The starting design was a 122-residue nanobody modelled against eL20, a protein of the large ribosomal subunit, from Nanoarchaeota. All structures and effects on binding described here are a prediction model's estimates, and none was measured.

Target sequence: MEVKIYRVTGRINKVKIVHASKRKEGVITKRKIIYNFSKEVLGLNEKEVKERILSLFGSVYKVKRNNISIQEIKEIKNEDVTDQKLRKFLEMLKNGQL

Starting nanobody: QVQLQESGGGSVQAGGSLTLSCAASGYGYSILAMGWFRQAPGKENEGVAAIIISTGATTYADSVKGRFTISRDNAKDTVYLRMNSLKPEDTAIYYCASLSVSRRTGELSAYWGQGTQVTVSS

Residues are numbered sequentially along each chain, without an antibody numbering scheme. The nanobody sat against a helix near the target's C-terminus. Its A33, F37, A97 and L99 surrounded target F89, while A110 and W112 lay against target K85, and CDR2 covered target M92, L93, G96 and L98.

CDR3 also ran along a target strand, where binder G106 and L108 made backbone hydrogen bonds with L42 and E40, and binder E107 formed a salt bridge with K39. The L108 side chain nestled among target I5, L42, L86 and L90. Binder R104 and T105 reached another helix, bearing R52 and L56. Each variant was compared with the baseline, the best design up to that point.

With A57→L/L99→F/A110→V included, the binder was predicted to fall far short of the baseline. No reliable pose emerged. Binder L99 had rested against target F89 and L90, A110 against K85 and L86, and A57 had only grazed L98. All three side chains grew, so crowding was plausible, but no single substitution could be blamed.

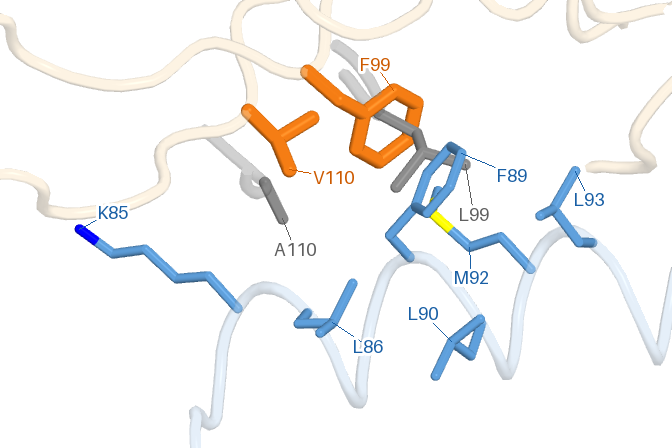
L99→F and A110→V near target K85, L86, F89 and L90, with old side chains gray, new ones orange and target residues blue. Here and below, any dashes link polar atoms that lie close in one sampled model; some don't hold up in repeat predictions, and the text doesn't count them.

Once G35→H/L108→V was made, the modelled interaction was severely undermined, and the model could not place the binder with confidence. Histidine added a ring where CDR1 glycine had just brushed target F89. Valine shortened the CDR3 side chain that had reached target I5, L42, L86 and L90. Either overfilling one spot or underfilling the other could have been responsible.

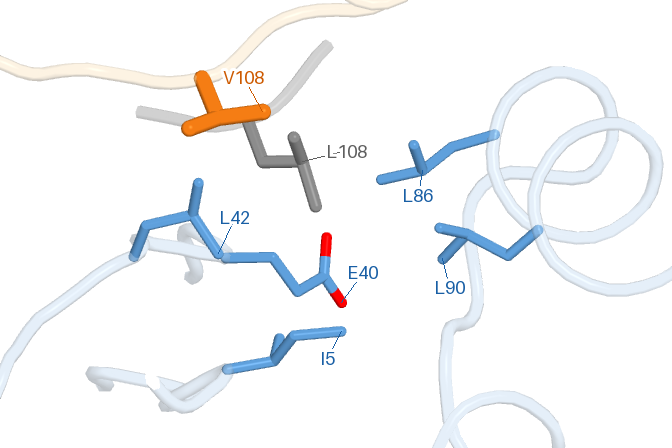
L108→V laid onto the earlier pose, with target I5, E40, L42, L86 and L90.

With R104→Y in place, the binder was expected to bind about as well as the baseline. The arginine's hydrogen bond to target S59 gave way to a glancing tyrosine contact with L56, and binder V101 lost its contact with target L42. That hydrogen bond therefore seemed dispensable. The starting design remained the baseline.

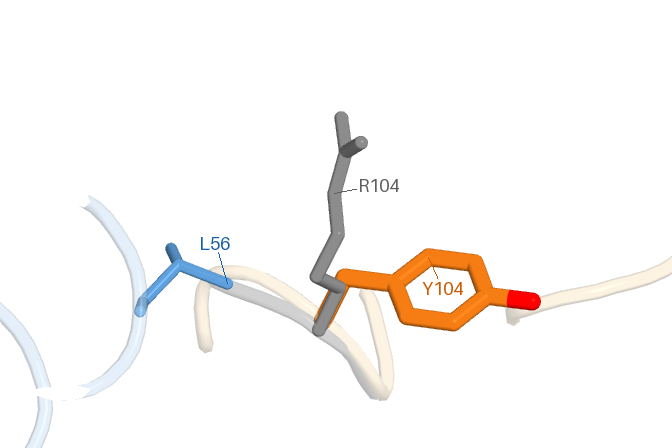
R104→Y beside target L56, with the old binder laid onto the new pose.

Computationally, the binder carrying S98→A/L99→R bound less favorably than the baseline. It took a different pose, in which arginine lay against target L93 and K94 instead of the leucine's partners, F89 and L90. Binder position 98 lost its faint contact with F89. A charged group probably suited that hydrophobic patch poorly, though its effect was not isolated.

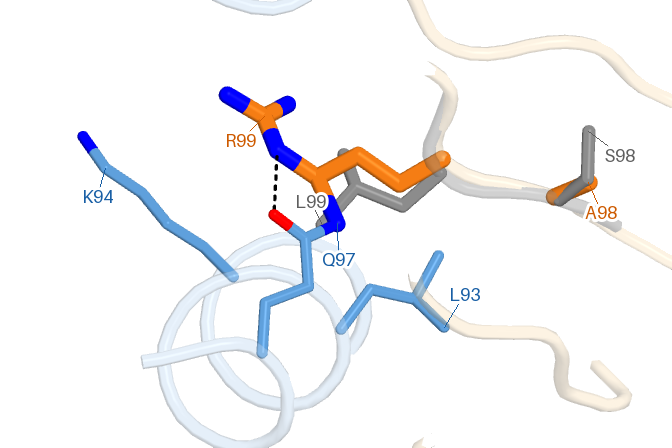
L99→R and S98→A with target L93, K94 and Q97, the old binder laid onto the new pose.

Predicted binding deteriorated sharply after A33→V alone. The CDR1 alanine had sat directly against target F89, and with valine there was no trustworthy pose. Valine is also hydrophobic but adds two methyl groups close to the backbone, which suggests that this spot had little room to spare.

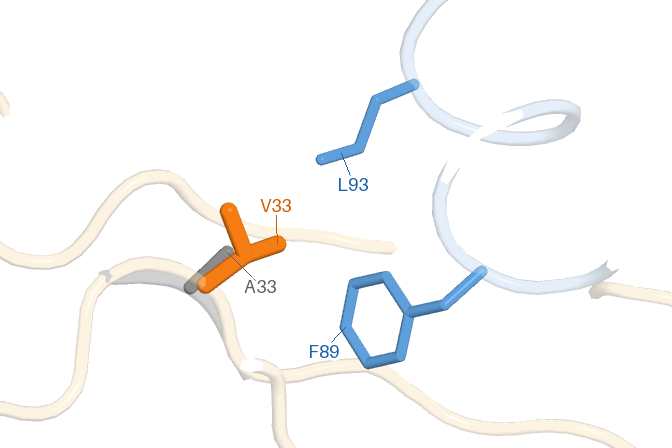
A33→V laid onto the earlier pose, next to target F89 and L93.

For G106→R, the predicted outcome was essentially no change in affinity. The backbone hydrogen bond with target L42 survived, and the new side chain lay along target R52, while binder T105 lost its hydrogen bond to that residue. The position evidently had room for a large side chain, but pairing two positive charges may have offset the added contact. The substitution was not kept.

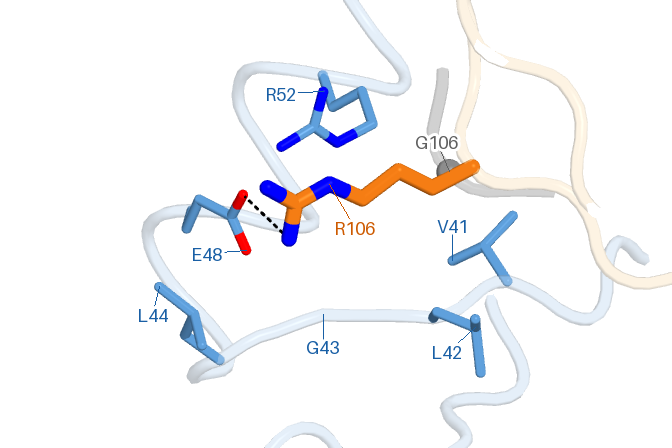
G106→R among target V41, L42, E48 and R52.

As long as T105→D/L108→I/A110→W was present, the binder was expected to underperform the baseline by a wide margin. The model found no convincing pose. Aspartate put a charge where binder T105 had touched target L56, isoleucine reshaped the side chain lodged between the target's strand and helix, and tryptophan added great bulk beside target K85 and L86. Their effects could not be separated.

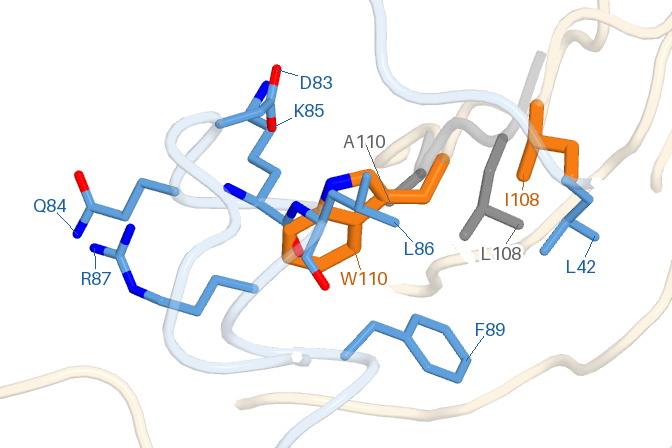
L108→I and A110→W laid onto the earlier pose, near target L42, K85, L86 and F89.

Once L32→K/A57→R was introduced, the predicted interaction was strengthened, and this variant became the baseline. Binder L32 had hardly reached target L42, whereas lysine leaned against L98. In CDR2, R57 replaced a marginal contact with target L98 by a hydrogen bond to the backbone of L93.

Their neighbors adjusted too. Binder A33 gained target L93, I52 moved from L98 to G96, and T59 exchanged its contacts with G96 and L98 for a hydrogen bond to the M92 backbone. Carbonyls at the end of a helix often lack partners, so supplying donors may have helped, although neither substitution was tested alone.

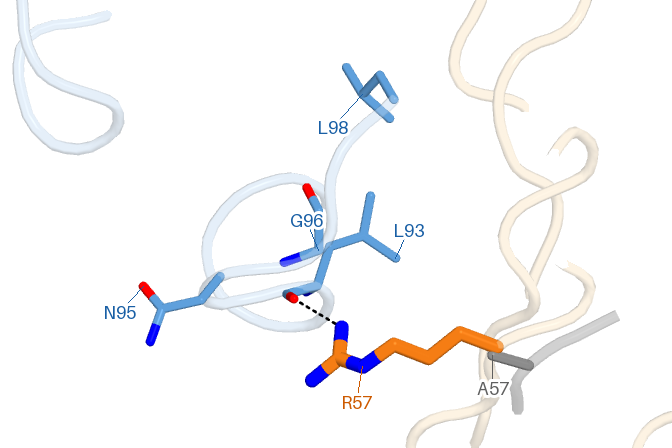
A57→R with target L93, N95, G96 and L98.

With I52→N/S54→R, the binder would plausibly bind much more weakly than the new baseline. Binder I52 had covered target L93 and G96, and S54 had skimmed Q97 and L98, but neither replacement held a steady contact. The pose shifted, and binder K32, N45 and R57 lost their interactions. Removing the isoleucine's hydrophobic surface was a likely contributor.

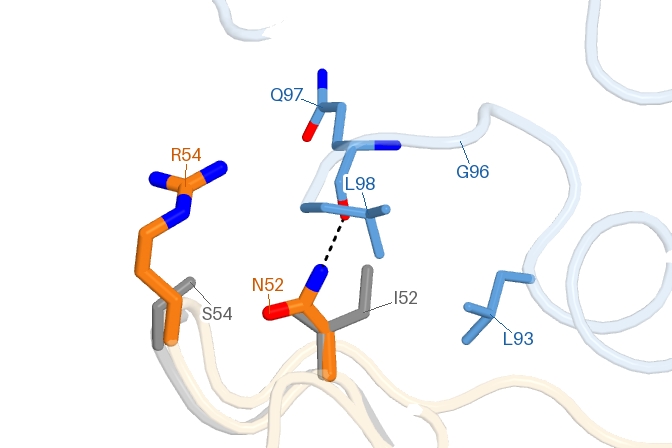
I52→N and S54→R near target L93, G96, Q97 and L98.

In the calculation, R104→V/L108→Q compared very unfavorably with the baseline. Glutamine still met target L42 and L86, but the contacts with I5 and L90 and the backbone bond with E40 were gone. The pose moved, costing the interactions of binder K32 and R57 and the T59 hydrogen bond. Position 104 made only light contacts before and after, so the polar amide in the hydrophobic pocket was the stronger suspect.

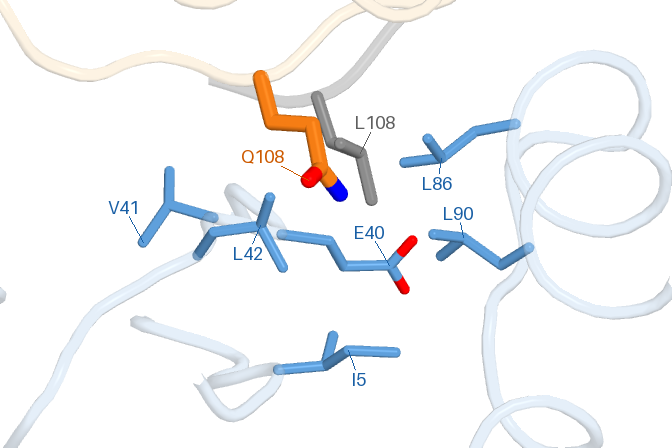
L108→Q with target I5, E40, L42, L86 and L90.

Modelled binding fell steeply after A33→V/L99→F, leaving no dependable pose. In this baseline, binder A33 touched target F89 and L93, while L99 met L86, F89, L90 and L98. Both substitutions added bulk around F89. Since A33→V had been very damaging by itself, this variant said little about the phenylalanine.

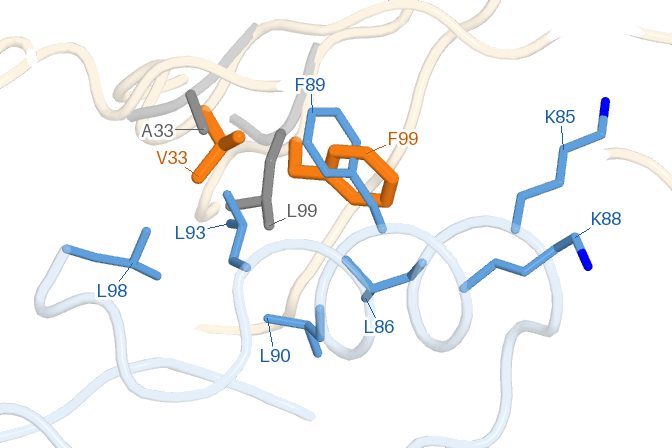
L99→F and A33→V laid onto the earlier pose, around target L86, F89, L90 and L93.

For S98→Y/V101→D, the prediction was a loss of affinity. Tyrosine touched target F89 as faintly as serine had, while aspartate gave up the valine's contact with target L42. Binder I52 gained Q97, but R57 lost its hydrogen bond and L99 lost L90. The V101 contact had also vanished with R104→Y at no evident cost, so the new charge or these wider changes may have mattered more.

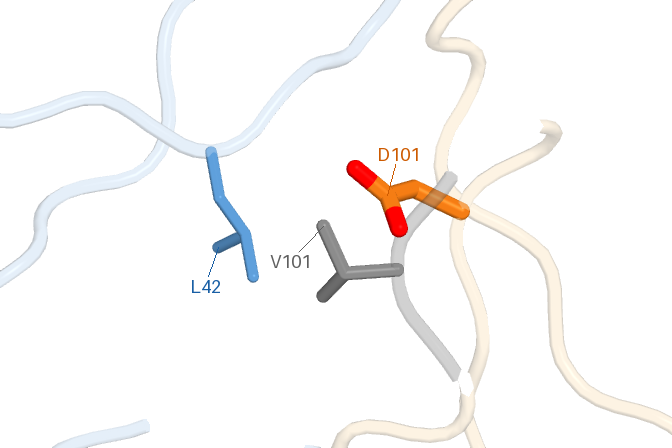
V101→D beside target L42.

With I52→M/L99→F included, the binder was predicted to trail the baseline badly, and its placement was uncertain. Methionine put a longer, more flexible chain where binder I52 had met target L93 and G96. This was the third heavy loss involving L99→F. A rigid ring might not fit beside target F89, though it had always come with other substitutions.

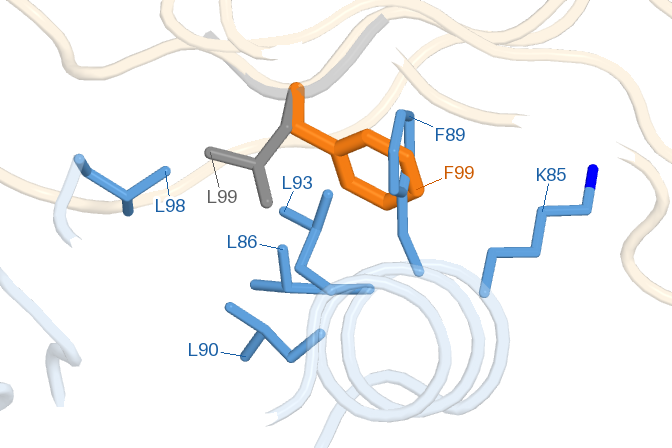
L99→F laid onto the earlier pose, among target L86, F89, L90 and L98.

Once R104→P/T105→S was made, the computed interaction grew stronger, and both substitutions were carried forward. Binder R104 had by then only skirted target R52, L56 and V60, whereas proline settled against L56. Serine gave up the threonine's contact with L56 but kept the backbone hydrogen bond to R52. Elsewhere, binder I52 gained target Q97 and R57 lost its bond to L93. Proline may have stiffened CDR3 in a useful shape, but the credit belonged to the pair.

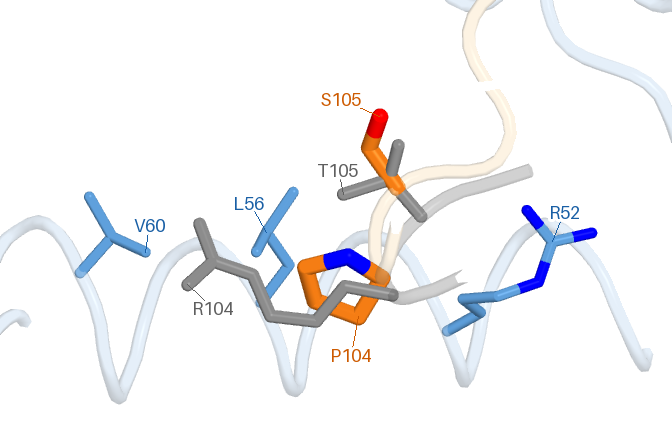
R104→P and T105→S facing target R52, L56 and V60.

With S102→Y added, the binder was expected to bind better still, and it became the baseline. Serine had made no steady contact, and tyrosine only brushed target L56. The backbone hydrogen bond to target R52 passed from binder S105 to R103, and binder F37 lost target M92. These contacts did not clearly explain the gain, which may have come from a subtle repositioning of the loop.

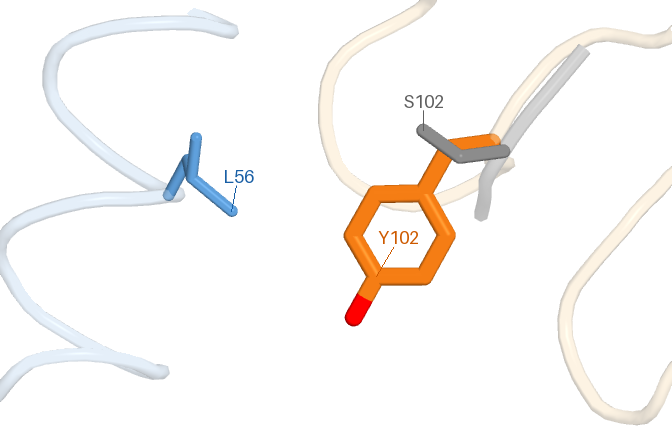
S102→Y near target L56.

Computationally, the binder carrying I53→S/G106→Y/A110→I bound more favorably than the baseline and replaced it. Y106 kept the backbone bond with target L42 and laid its side chain against L42 and R52, without the like charge that arginine had brought. I110 retained target K85 and L86 and also reached F89. Binder position 53 had no steady contact in either form.

Binder F37 and A50 gained contact with target M92, and A50 with F89, while R103 lost its bond to R52 and L108 lost L86. The added packing at 106 and 110 was the likeliest source of the gain. It also showed that position 110 could accept more than alanine, despite the earlier losses involving valine and tryptophan.

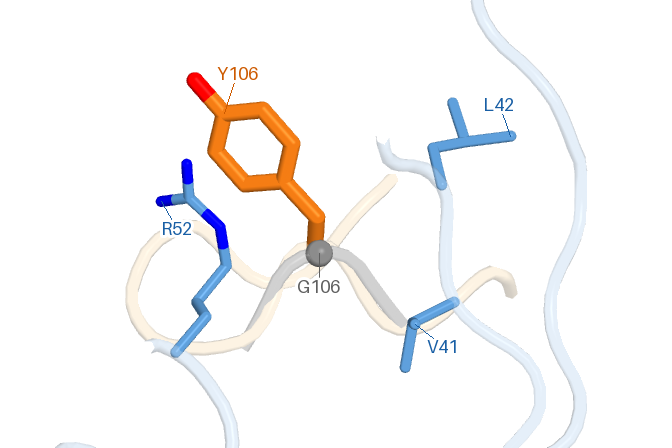
G106→Y with target V41, L42 and R52.

Predicted binding worsened greatly after L99→I/P104→V/S109→D. Binder I99 met the same target residues as leucine, V104 touched L56 where proline had by then rested on V60, and D109 grazed L86 just as serine had. The only loss elsewhere was between binder A33 and target L93. Such modest changes did not account for so large a drop; altered loop geometry or the added charge might have.

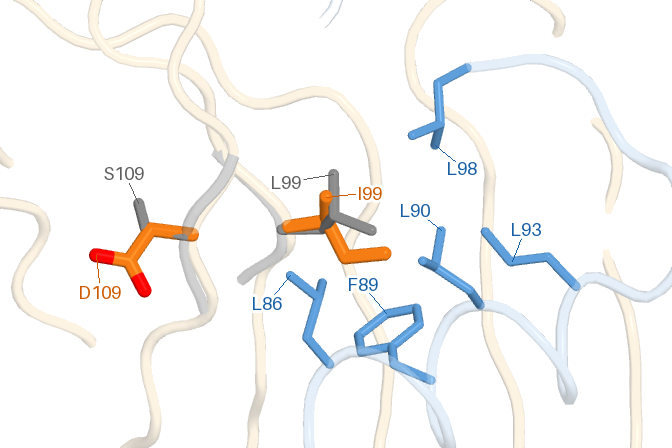
L99→I and S109→D near target L86, F89, L90 and L98.

For P104→Q/Y106→G/I110→A, the model predicted lower affinity. Glutamine hydrogen-bonded to target S55 and S59 and touched L56 as well as V60, while binder R103 and L108 regained their lost contacts. However, the two reversions removed the side-chain packing of position 106 against target L42 and R52 and of position 110 against F89, and binder A50 lost F89 too. The new hydrogen bonds apparently could not make up for losing that packing, the proline, or both.

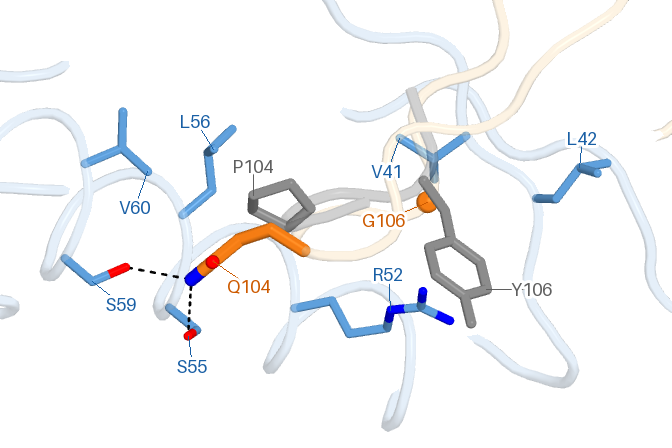
P104→Q and Y106→G with target L42, R52, S55, L56, S59 and V60.

The best design overall carried L32→K/I53→S/A57→R/S102→Y/R104→P/T105→S/G106→Y/A110→I. It was predicted to bind far better than the starting design, with a confidently modelled interface, even though binder K65 lay near the like-charged target K94.

Final nanobody: QVQLQESGGGSVQAGGSLTLSCAASGYGYSIKAMGWFRQAPGKENEGVAAIISSTGRTTYADSVKGRFTISRDNAKDTVYLRMNSLKPEDTAIYYCASLSVYRPSYELSIYWGQGTQVTVSS

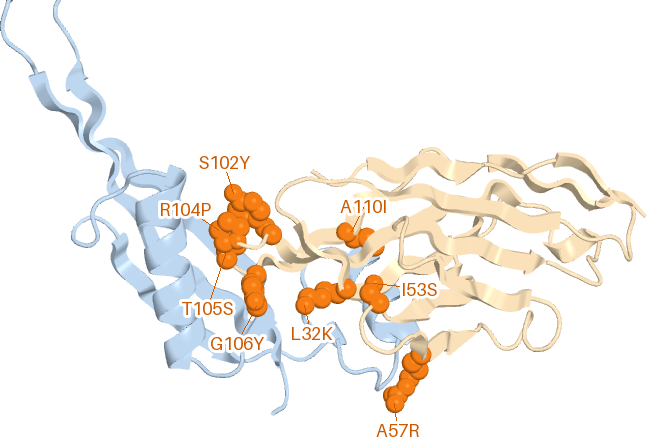
The whole final complex, with the target pale blue, the binder pale orange and side chains that differ from the start as orange spheres.

For this target, the predictions favored a close hydrophobic fit around its F89, with a small alanine at binder position 33, leucine at 99 and isoleucine at 110, supported by F37, A50 and A97. Along the target's strand, they favored backbone hydrogen bonds from binder 106 and 108, with leucine at 108 against target I5 and L42 and an uncharged aromatic at 106 against L42 and R52. The salt bridge from binder E107 to target K39 persisted but was never tested.

At the edges, the predictions favored tyrosine at binder 102 and the P104/S105 pair facing target L56 and V60. Near the target's C-terminus, they favored retaining binder I52 and adding the K32/R57 pair. The clearest thing to avoid was extra bulk at binder 33. Every variant that replaced I52, L99 or L108 was also predicted to bind worse, even with a similar hydrophobic residue, although those substitutions never came alone.